Target, a stress-induced protein from Anaerobacillus: MGHNDFEKLVQIQVEIADQIIAIENEIEYYEKLEKELVLKRDRELHKKALGCKDEQVETEFAIHYIQVKLQQKKELYDHLRKAFQHRSEEYVQTFCG

Starting binder, a nanobody: QVQLQESGGGLVQPGGSLRLSCAASGDISGINVMGWYRQAPGHQRELVAVKLSGGATFYTESVKGRFTISRDNARKMVYLQMNSLKPEDTAVYYCNADNLSGSSSYGGAIDYWGQGTQVTVSS

Computed backbone of the complex, before any changes:
């Protein structure tokens, strides 16, 4: 087993871990934004009940957009977590087994 | 498959204006949302504005009333008019294209990004 092969496996794991961290931060951002948009929608429903200008369509569009982005990021996160676990198992099999 | 190219960034004084452009090329069938995100140094990329091809828009609160997103469907362009710029607006601005009704795309096939254009607001 060559030193270069070990370093390549370690580098791949580091790259996957970095991507996982990045995607976790994106999910956190979109979850926070979704919460803020839901609160905005609630305020707009109160304004509509009072006869004020209706901004609800714009806010509903934004909520839907963010929810689709969140689902995409969570699916990517799941793929990255599985890839990380698979590579960790390969590393153990290759170098310990 | 879809390429996005931003332009129009630069250095501007506080209170100034810039107009960003994003040209889309390639197979844009199925793209029904275009928009702008930005990323300041040390911060996560954040949503600025999005526009559905049917007209609906959204702006993040910090830019509402100052920025206007528009589209020229014939030229396959989306624009961000930025007025009353503040130092807080300094960031790399990214064009984004998406299909809201599509399945998620692993590897970017449905969710496309440009390389970014720098906007710097400084005296």
């Amino acid at each position: 087993m060559g030193h270069n092969d070990f370093e390549k496996l370690v580098q791949i794991q580091v790259e996957i871990a970095d991507q996982i961290i990045a995607i976790e931060n994106e999910i956190e951002y979109y979850e926070k934004l979704e919460k803020e948009l839901v609160l905005k929608r609630d305020r707009e429903l109160h304004k509509k009940a009072l006869g004020c200008k209706d901004e609800q369509v714009e806010t509903e569009f934004a909520i839907h957009y963010i929810q689709v982005k969140l689902q995409q990021k969570k699916e990517l996160y799941d793929h990255l977590r599985k890839a990380f676990q698979h590579r960790s198992e390969e590393y153990v099999q290759t170098f310990c087994g | 498959q879809v390429q996005l190219q931003e332009s129009g960034g630069g250095l501007v004084q506080p209170g100034g204006s810039l107009r960003l452009s994003c040209a889309a090329s390639g197979d844009i069938s199925g793209i029904n949302v275009m928009g702008w995100y930005r990323q300041a140094p040390g911060h996560q990329r954040e949503l600025v504005a999005v526009k559905l091809s049917g007209g609906a828009t959204f702006y993040t609160e910090s830019v509402k009333g100052r920025f206007t997103i528009s589209r020229d469907n014939a030229r396959k362009m989306v624009y961000l008019q930025m007025n009353s710029l503040k130092p807080e607006d300094t960031a790399v601005y990214y064009c984004n294209a998406d299909n809201l009704s599509g399945s998620s795309s692993y590897g970017g096939a449905i969710d496309y990004w440009g390389q970014g254009t720098q906007v710097t607001v400084s005296s």

The site is mostly helical, with aromatic target residues Y29, Y30, F61 and Y65 near the charged E26, K69 and K73. Numbering is sequential along each chain, not an antibody scheme. All structures and binding effects here are computed, not measured.

## Round 1

Problem: Binder D111, in CDR3, forms a salt bridge with target K69. What does D111E do?

Solution: The mutant outperforms the start in silico and becomes the baseline. Glutamate bridges to both K69 and K73, so its longer reach probably outweighs sitting near the target's negative E26.

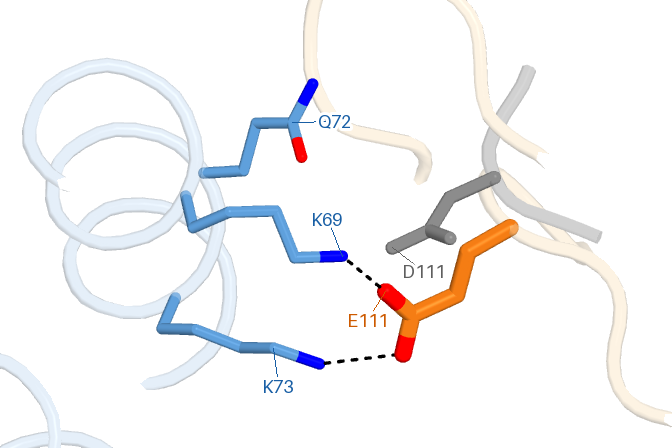
D111E beside target K69, Q72 and K73, with the old side chain gray, the new one orange and target residues blue. Dashes in these pictures mark polar contacts in a single prediction; a bond that most other predictions lack is treated as absent in the text.

## Round 2

Problem: Binder T57, in CDR2, only grazes target E58 and F61. How does T57N fare?

Solution: It is predicted to be severely damaging. No reliable binding pose emerges, which such faint contacts do not explain.

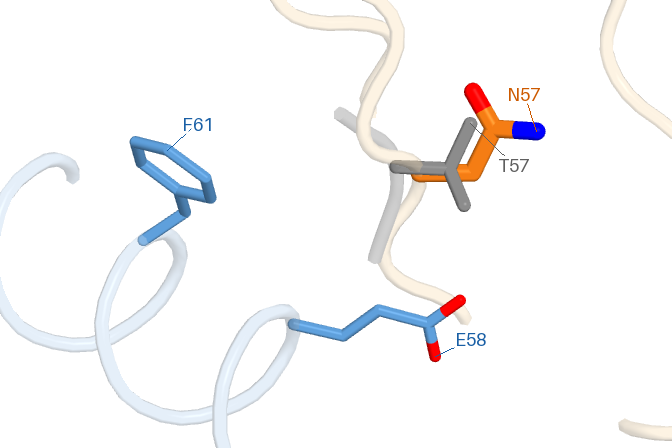
T57N with target E58 and F61.

## Round 3

Problem: Binder V50 rests against target F61 and Y65, and binder L100 against Y65 and V68. What follows from V50F with L100Y?

Solution: The pair underperforms in silico. Y100 adds a hydrogen bond to target H64, but F50 trades F61 for A62, and binder Y37 and L47 lose contacts with Y65. The added bulk may disturb this patch, though neither mutation is tested alone.

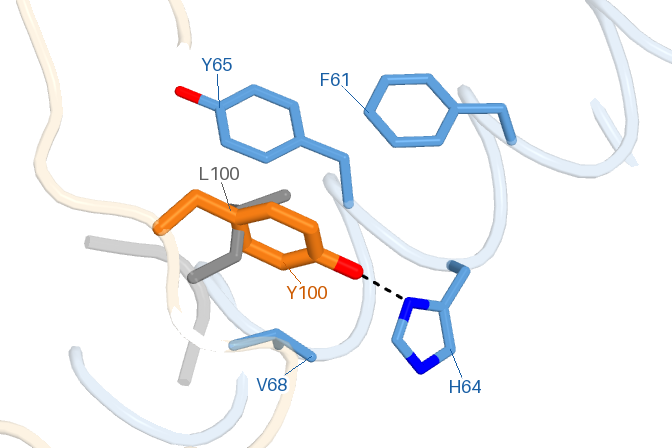
L100Y with target F61, H64, Y65 and V68.

## Round 4

Problem: Binder N99, in CDR3, brushes target Q72. What is the effect of N99E?

Solution: The mutant is far less likely to bind, by the model, and has no dependable pose. Asparagine might support the loop's shape, but the contacts leave the cause open.

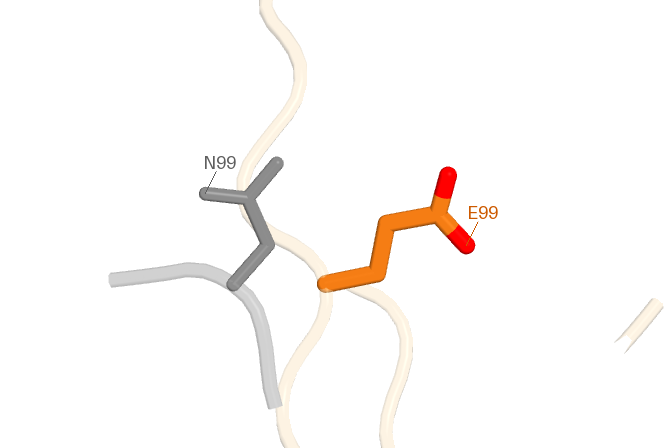
N99E, laid onto the earlier design's pose, with no target residue close enough to draw.

## Round 5

Problem: Binder L52 lies against target F61, while binder I110 hardly reaches Q72. What about L52N with I110Y?

Solution: This pair is predicted to be strongly advantageous and becomes the baseline. N52 keeps the F61 contact, while Y110 packs against Q72 and hydrogen-bonds to K73. Binder R45 also gains a salt bridge to E26, and binder D98 a hydrogen bond to Y65. The ring plausibly fills unused space, but the credit cannot be divided.

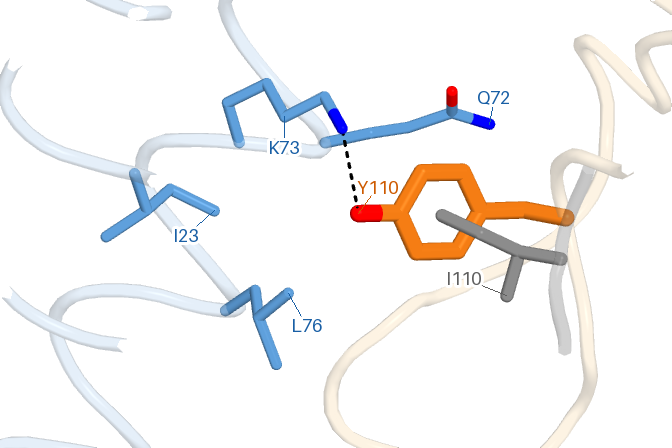
I110Y with target I23, Q72, K73 and L76.

## Round 6

Problem: Binder A56 contacts target F61, and binder S105 skims E75. Do A56P and S105K matter?

Solution: They are predicted to be tolerated, without gain, so the baseline stays. Proline still meets F61 and lysine merely grazes target H79, apparently adding little.

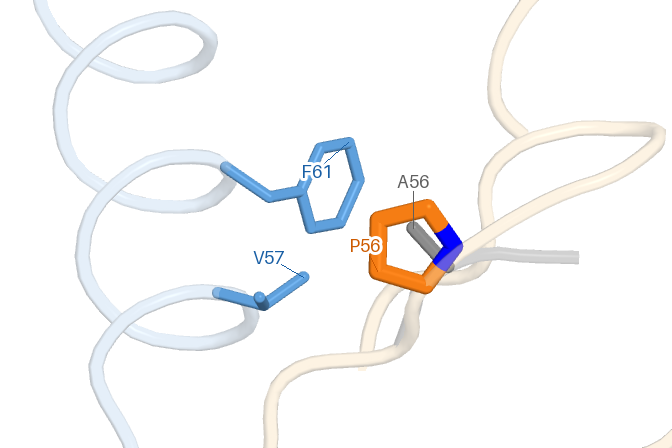
A56P with target V57 and F61.

## Round 7

Problem: Binder D98 hydrogen-bonds to target Y65 and pairs with K69, while binder E111 pairs with K69 and K73. How do D98L and E111D compare?

Solution: Binding becomes less likely, by the model. L98 only packs against Y65, and D111 no longer reaches K73. Weaker charge pairing is a likely cause, consistent with round 1.

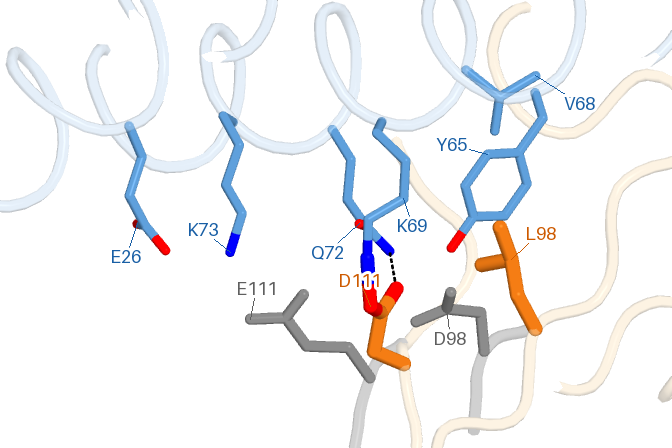
D98L and E111D with target E26, Y65, K69 and K73.

## Round 8

Problem: Binder L100 covers target Y65 and V68, and binder Y110 meets Q72 and K73. What happens with L100M and Y110F?

Solution: The design roughly matches the baseline in silico and is not kept. Methionine preserves leucine's contacts. F110 loses the K73 hydrogen bond but lies against Q72 and L76, suggesting that the ring matters more than its hydroxyl.

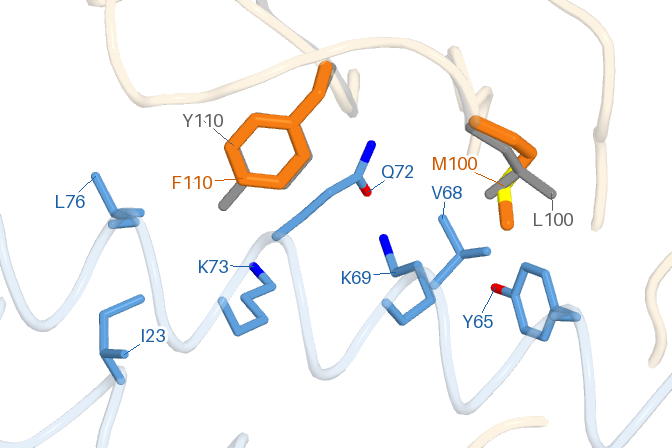
L100M and Y110F with target Y65, V68, Q72, K73 and L76.

## Round 9

Problem: Binder N52 touches target F61, and the backbone of binder N99 now hydrogen-bonds to Q72. What comes of N52I with N99Q?

Solution: Together they are predicted to be highly damaging, leaving no trustworthy pose. Round 4 casts suspicion on replacing N99, although isoleucine may contribute.

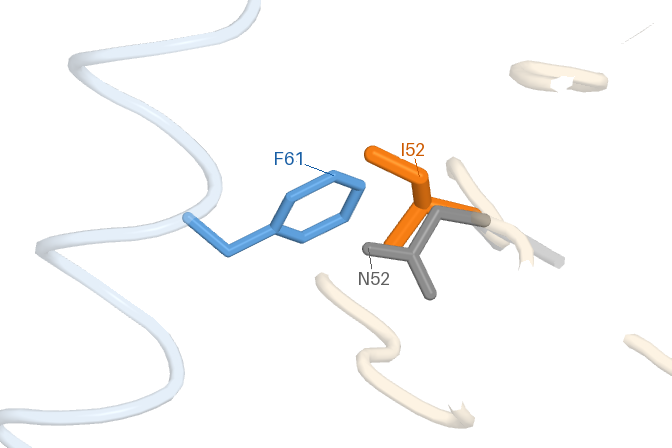
N52I, laid onto the earlier design's pose, with target F61.

## Round 10

Problem: Binder V50 sits against target F61 and Y65, and binder S103 is at the fringe of E75. How do V50I and S103G fare?

Solution: The mutant is about as likely to bind, by the model, and the baseline stands. I50 retains both aromatic partners and G103 stays peripheral, so a modest enlargement at 50 seems to fit.

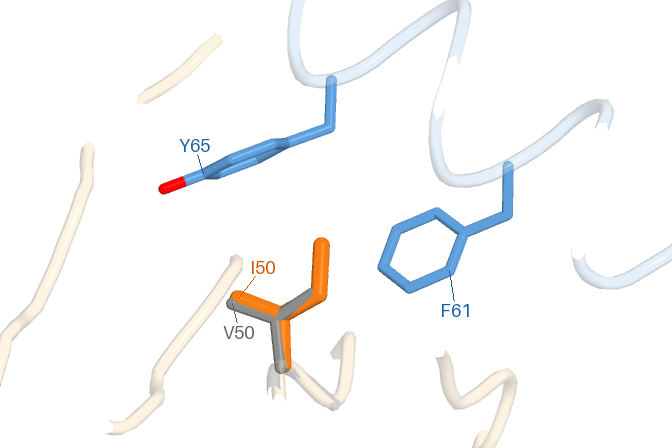
V50I with target F61 and Y65.

## Round 11

Problem: Binder G102 hydrogen-bonds through its backbone to target Q72. Binder S104 bonds to the backbone of Q72 and L76 and packs against L76. What do G102T and S104F do?

Solution: They prove neutral in silico and are left behind. T102 keeps the backbone bond, while F104 exchanges serine's contacts for packing against target H79, perhaps an even trade.

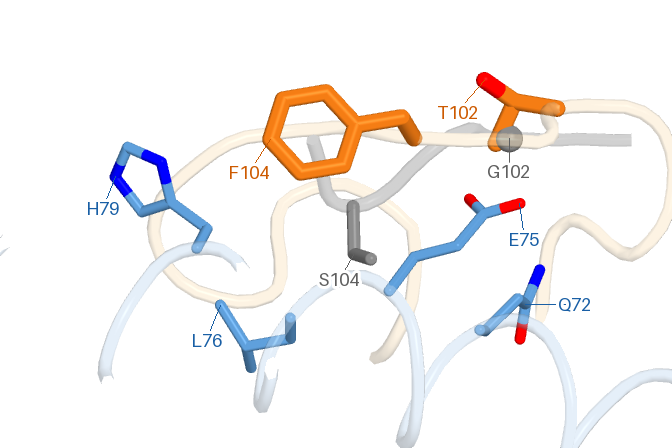
G102T and S104F with target Q72, E75, L76 and H79.

## Round 12

Problem: Binder N52 meets target F61, and binder Y110 engages Q72 and K73. What results from N52S with Y110L?

Solution: The pair underperforms badly in silico, and no convincing pose is found. Losing the ring at 110 may be responsible, but the smaller serine cannot be excluded.

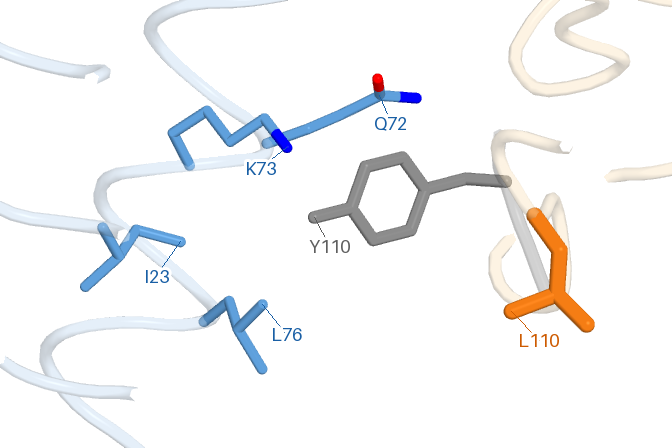
Y110L, laid onto the earlier design's pose, with target I23, Q72, K73 and L76.

## Round 13

Problem: Binder V33, in CDR1, contacts target F61 and Y65, while binder D98 engages Y65 and K69. What about V33L with D98N?

Solution: By the model, binding is much less likely. L33 keeps valine's partners, but N98 retains only a hydrogen bond to K69, and binder R45 loses its bridge to E26. As in round 7, removing the charge at 98 is a plausible cause, though not isolated.

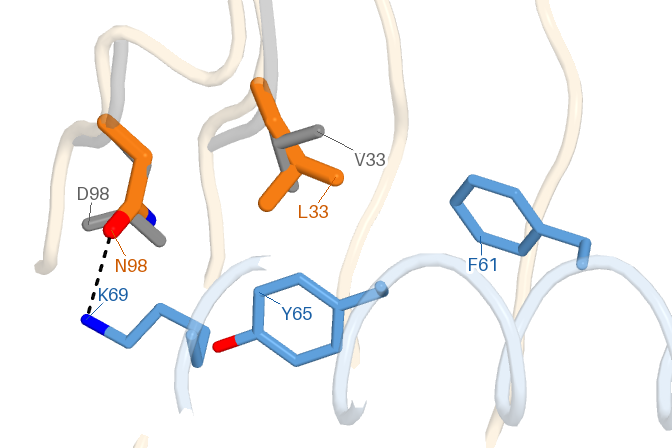
V33L and D98N with target F61, Y65 and K69.

## Round 14

Problem: Binder K51 scarcely touches target F61, while binder A56 rests on it. What do K51V and A56T bring?

Solution: They outperform in silico, giving a new baseline. Both positions relate to F61 as before, and binder K64 gains packing against target E55 while losing a salt bridge to E58. These shifts do not clearly explain the gain.

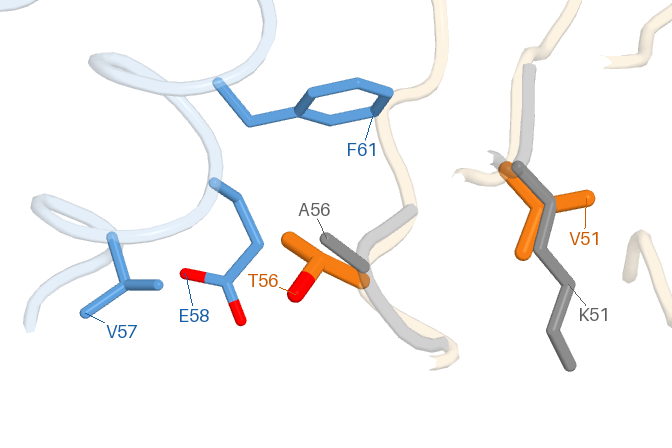
K51V and A56T with target V57, E58 and F61.

## Round 15

Problem: Binder Y110 now contacts just target Q72, and binder E111 pairs with K69 and K73. How do Y110L and E111R fare?

Solution: The combination is predicted to be very damaging. L110 makes no lasting contact, and R111, despite a hydrogen bond to Q72, puts positive charge beside both lysines. Repulsion and lost packing probably both contribute.

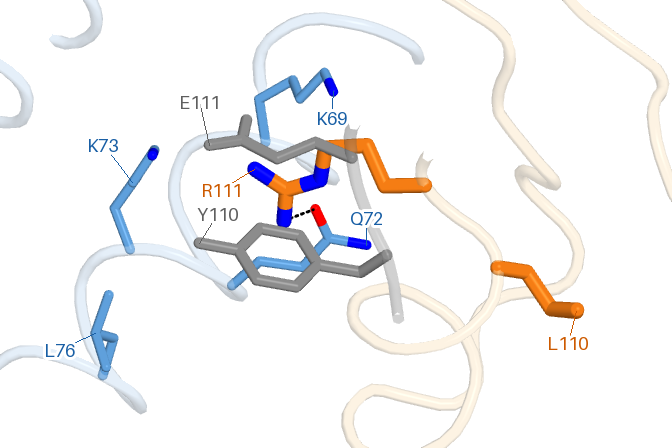
Y110L and E111R with target K69, Q72, K73 and L76.

## Round 16

Problem: Binder N52 lies against target F61. What does N52Q change?

Solution: It is predicted to be tolerated, with no advantage, and is not adopted. Glutamine keeps the contact, suggesting room for either amide.

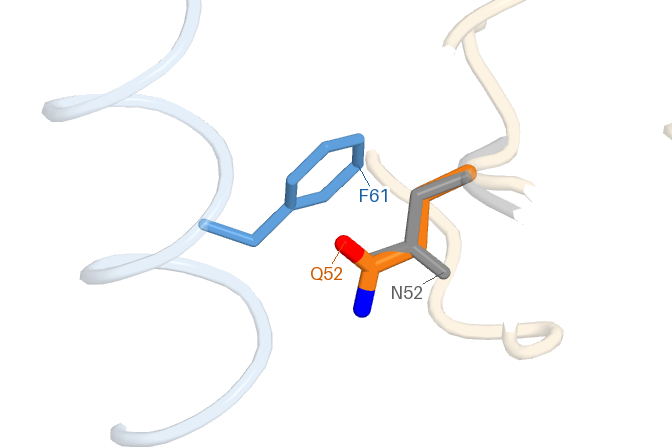
N52Q with target F61.

## What the target wants

The best design comes from round 14 and carries K51V, L52N, A56T, I110Y and D111E. It far outperforms the start in silico, with a confidently modelled interface.

Final sequence: QVQLQESGGGLVQPGGSLRLSCAASGDISGINVMGWYRQAPGHQRELVAVVNSGGTTFYTESVKGRFTISRDNARKMVYLQMNSLKPEDTAVYYCNADNLSGSSSYGGAYEYWGQGTQVTVSS

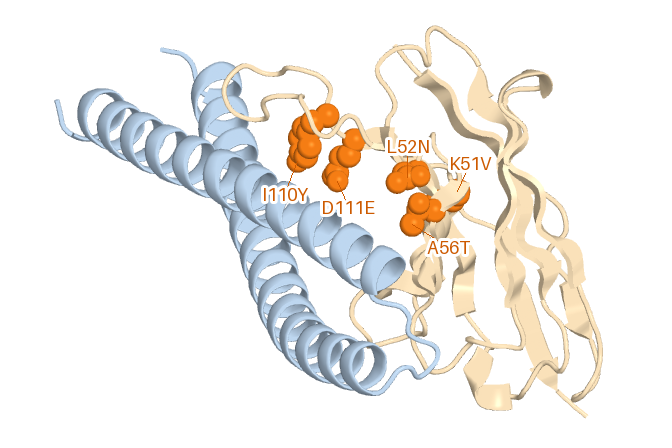
The final complex, with the target pale blue, the binder pale orange and side chains that differ from the start as orange spheres.

The predictions favor acidic binder residues facing target K69 and K73: aspartate at 98 and the longer glutamate at 111. They also favor an aromatic ring at binder 110, against target Q72.

Around target F61 and Y65, the favored design uses compact hydrophobic side chains at binder 33 and 50, an amide at 52, and leucine at 100, where methionine also appears acceptable. V51 and T56 are favored as a pair. Binder Y37, L47 and F58 supply further contacts but were never varied, while 103 to 105 seem permissive.

The predictions argue against T57N and against replacing N99. With less certainty, since these mutations came in pairs, they also discourage removing the charge at 98, leucine at 110, arginine at 111, and large rings at both 50 and 100.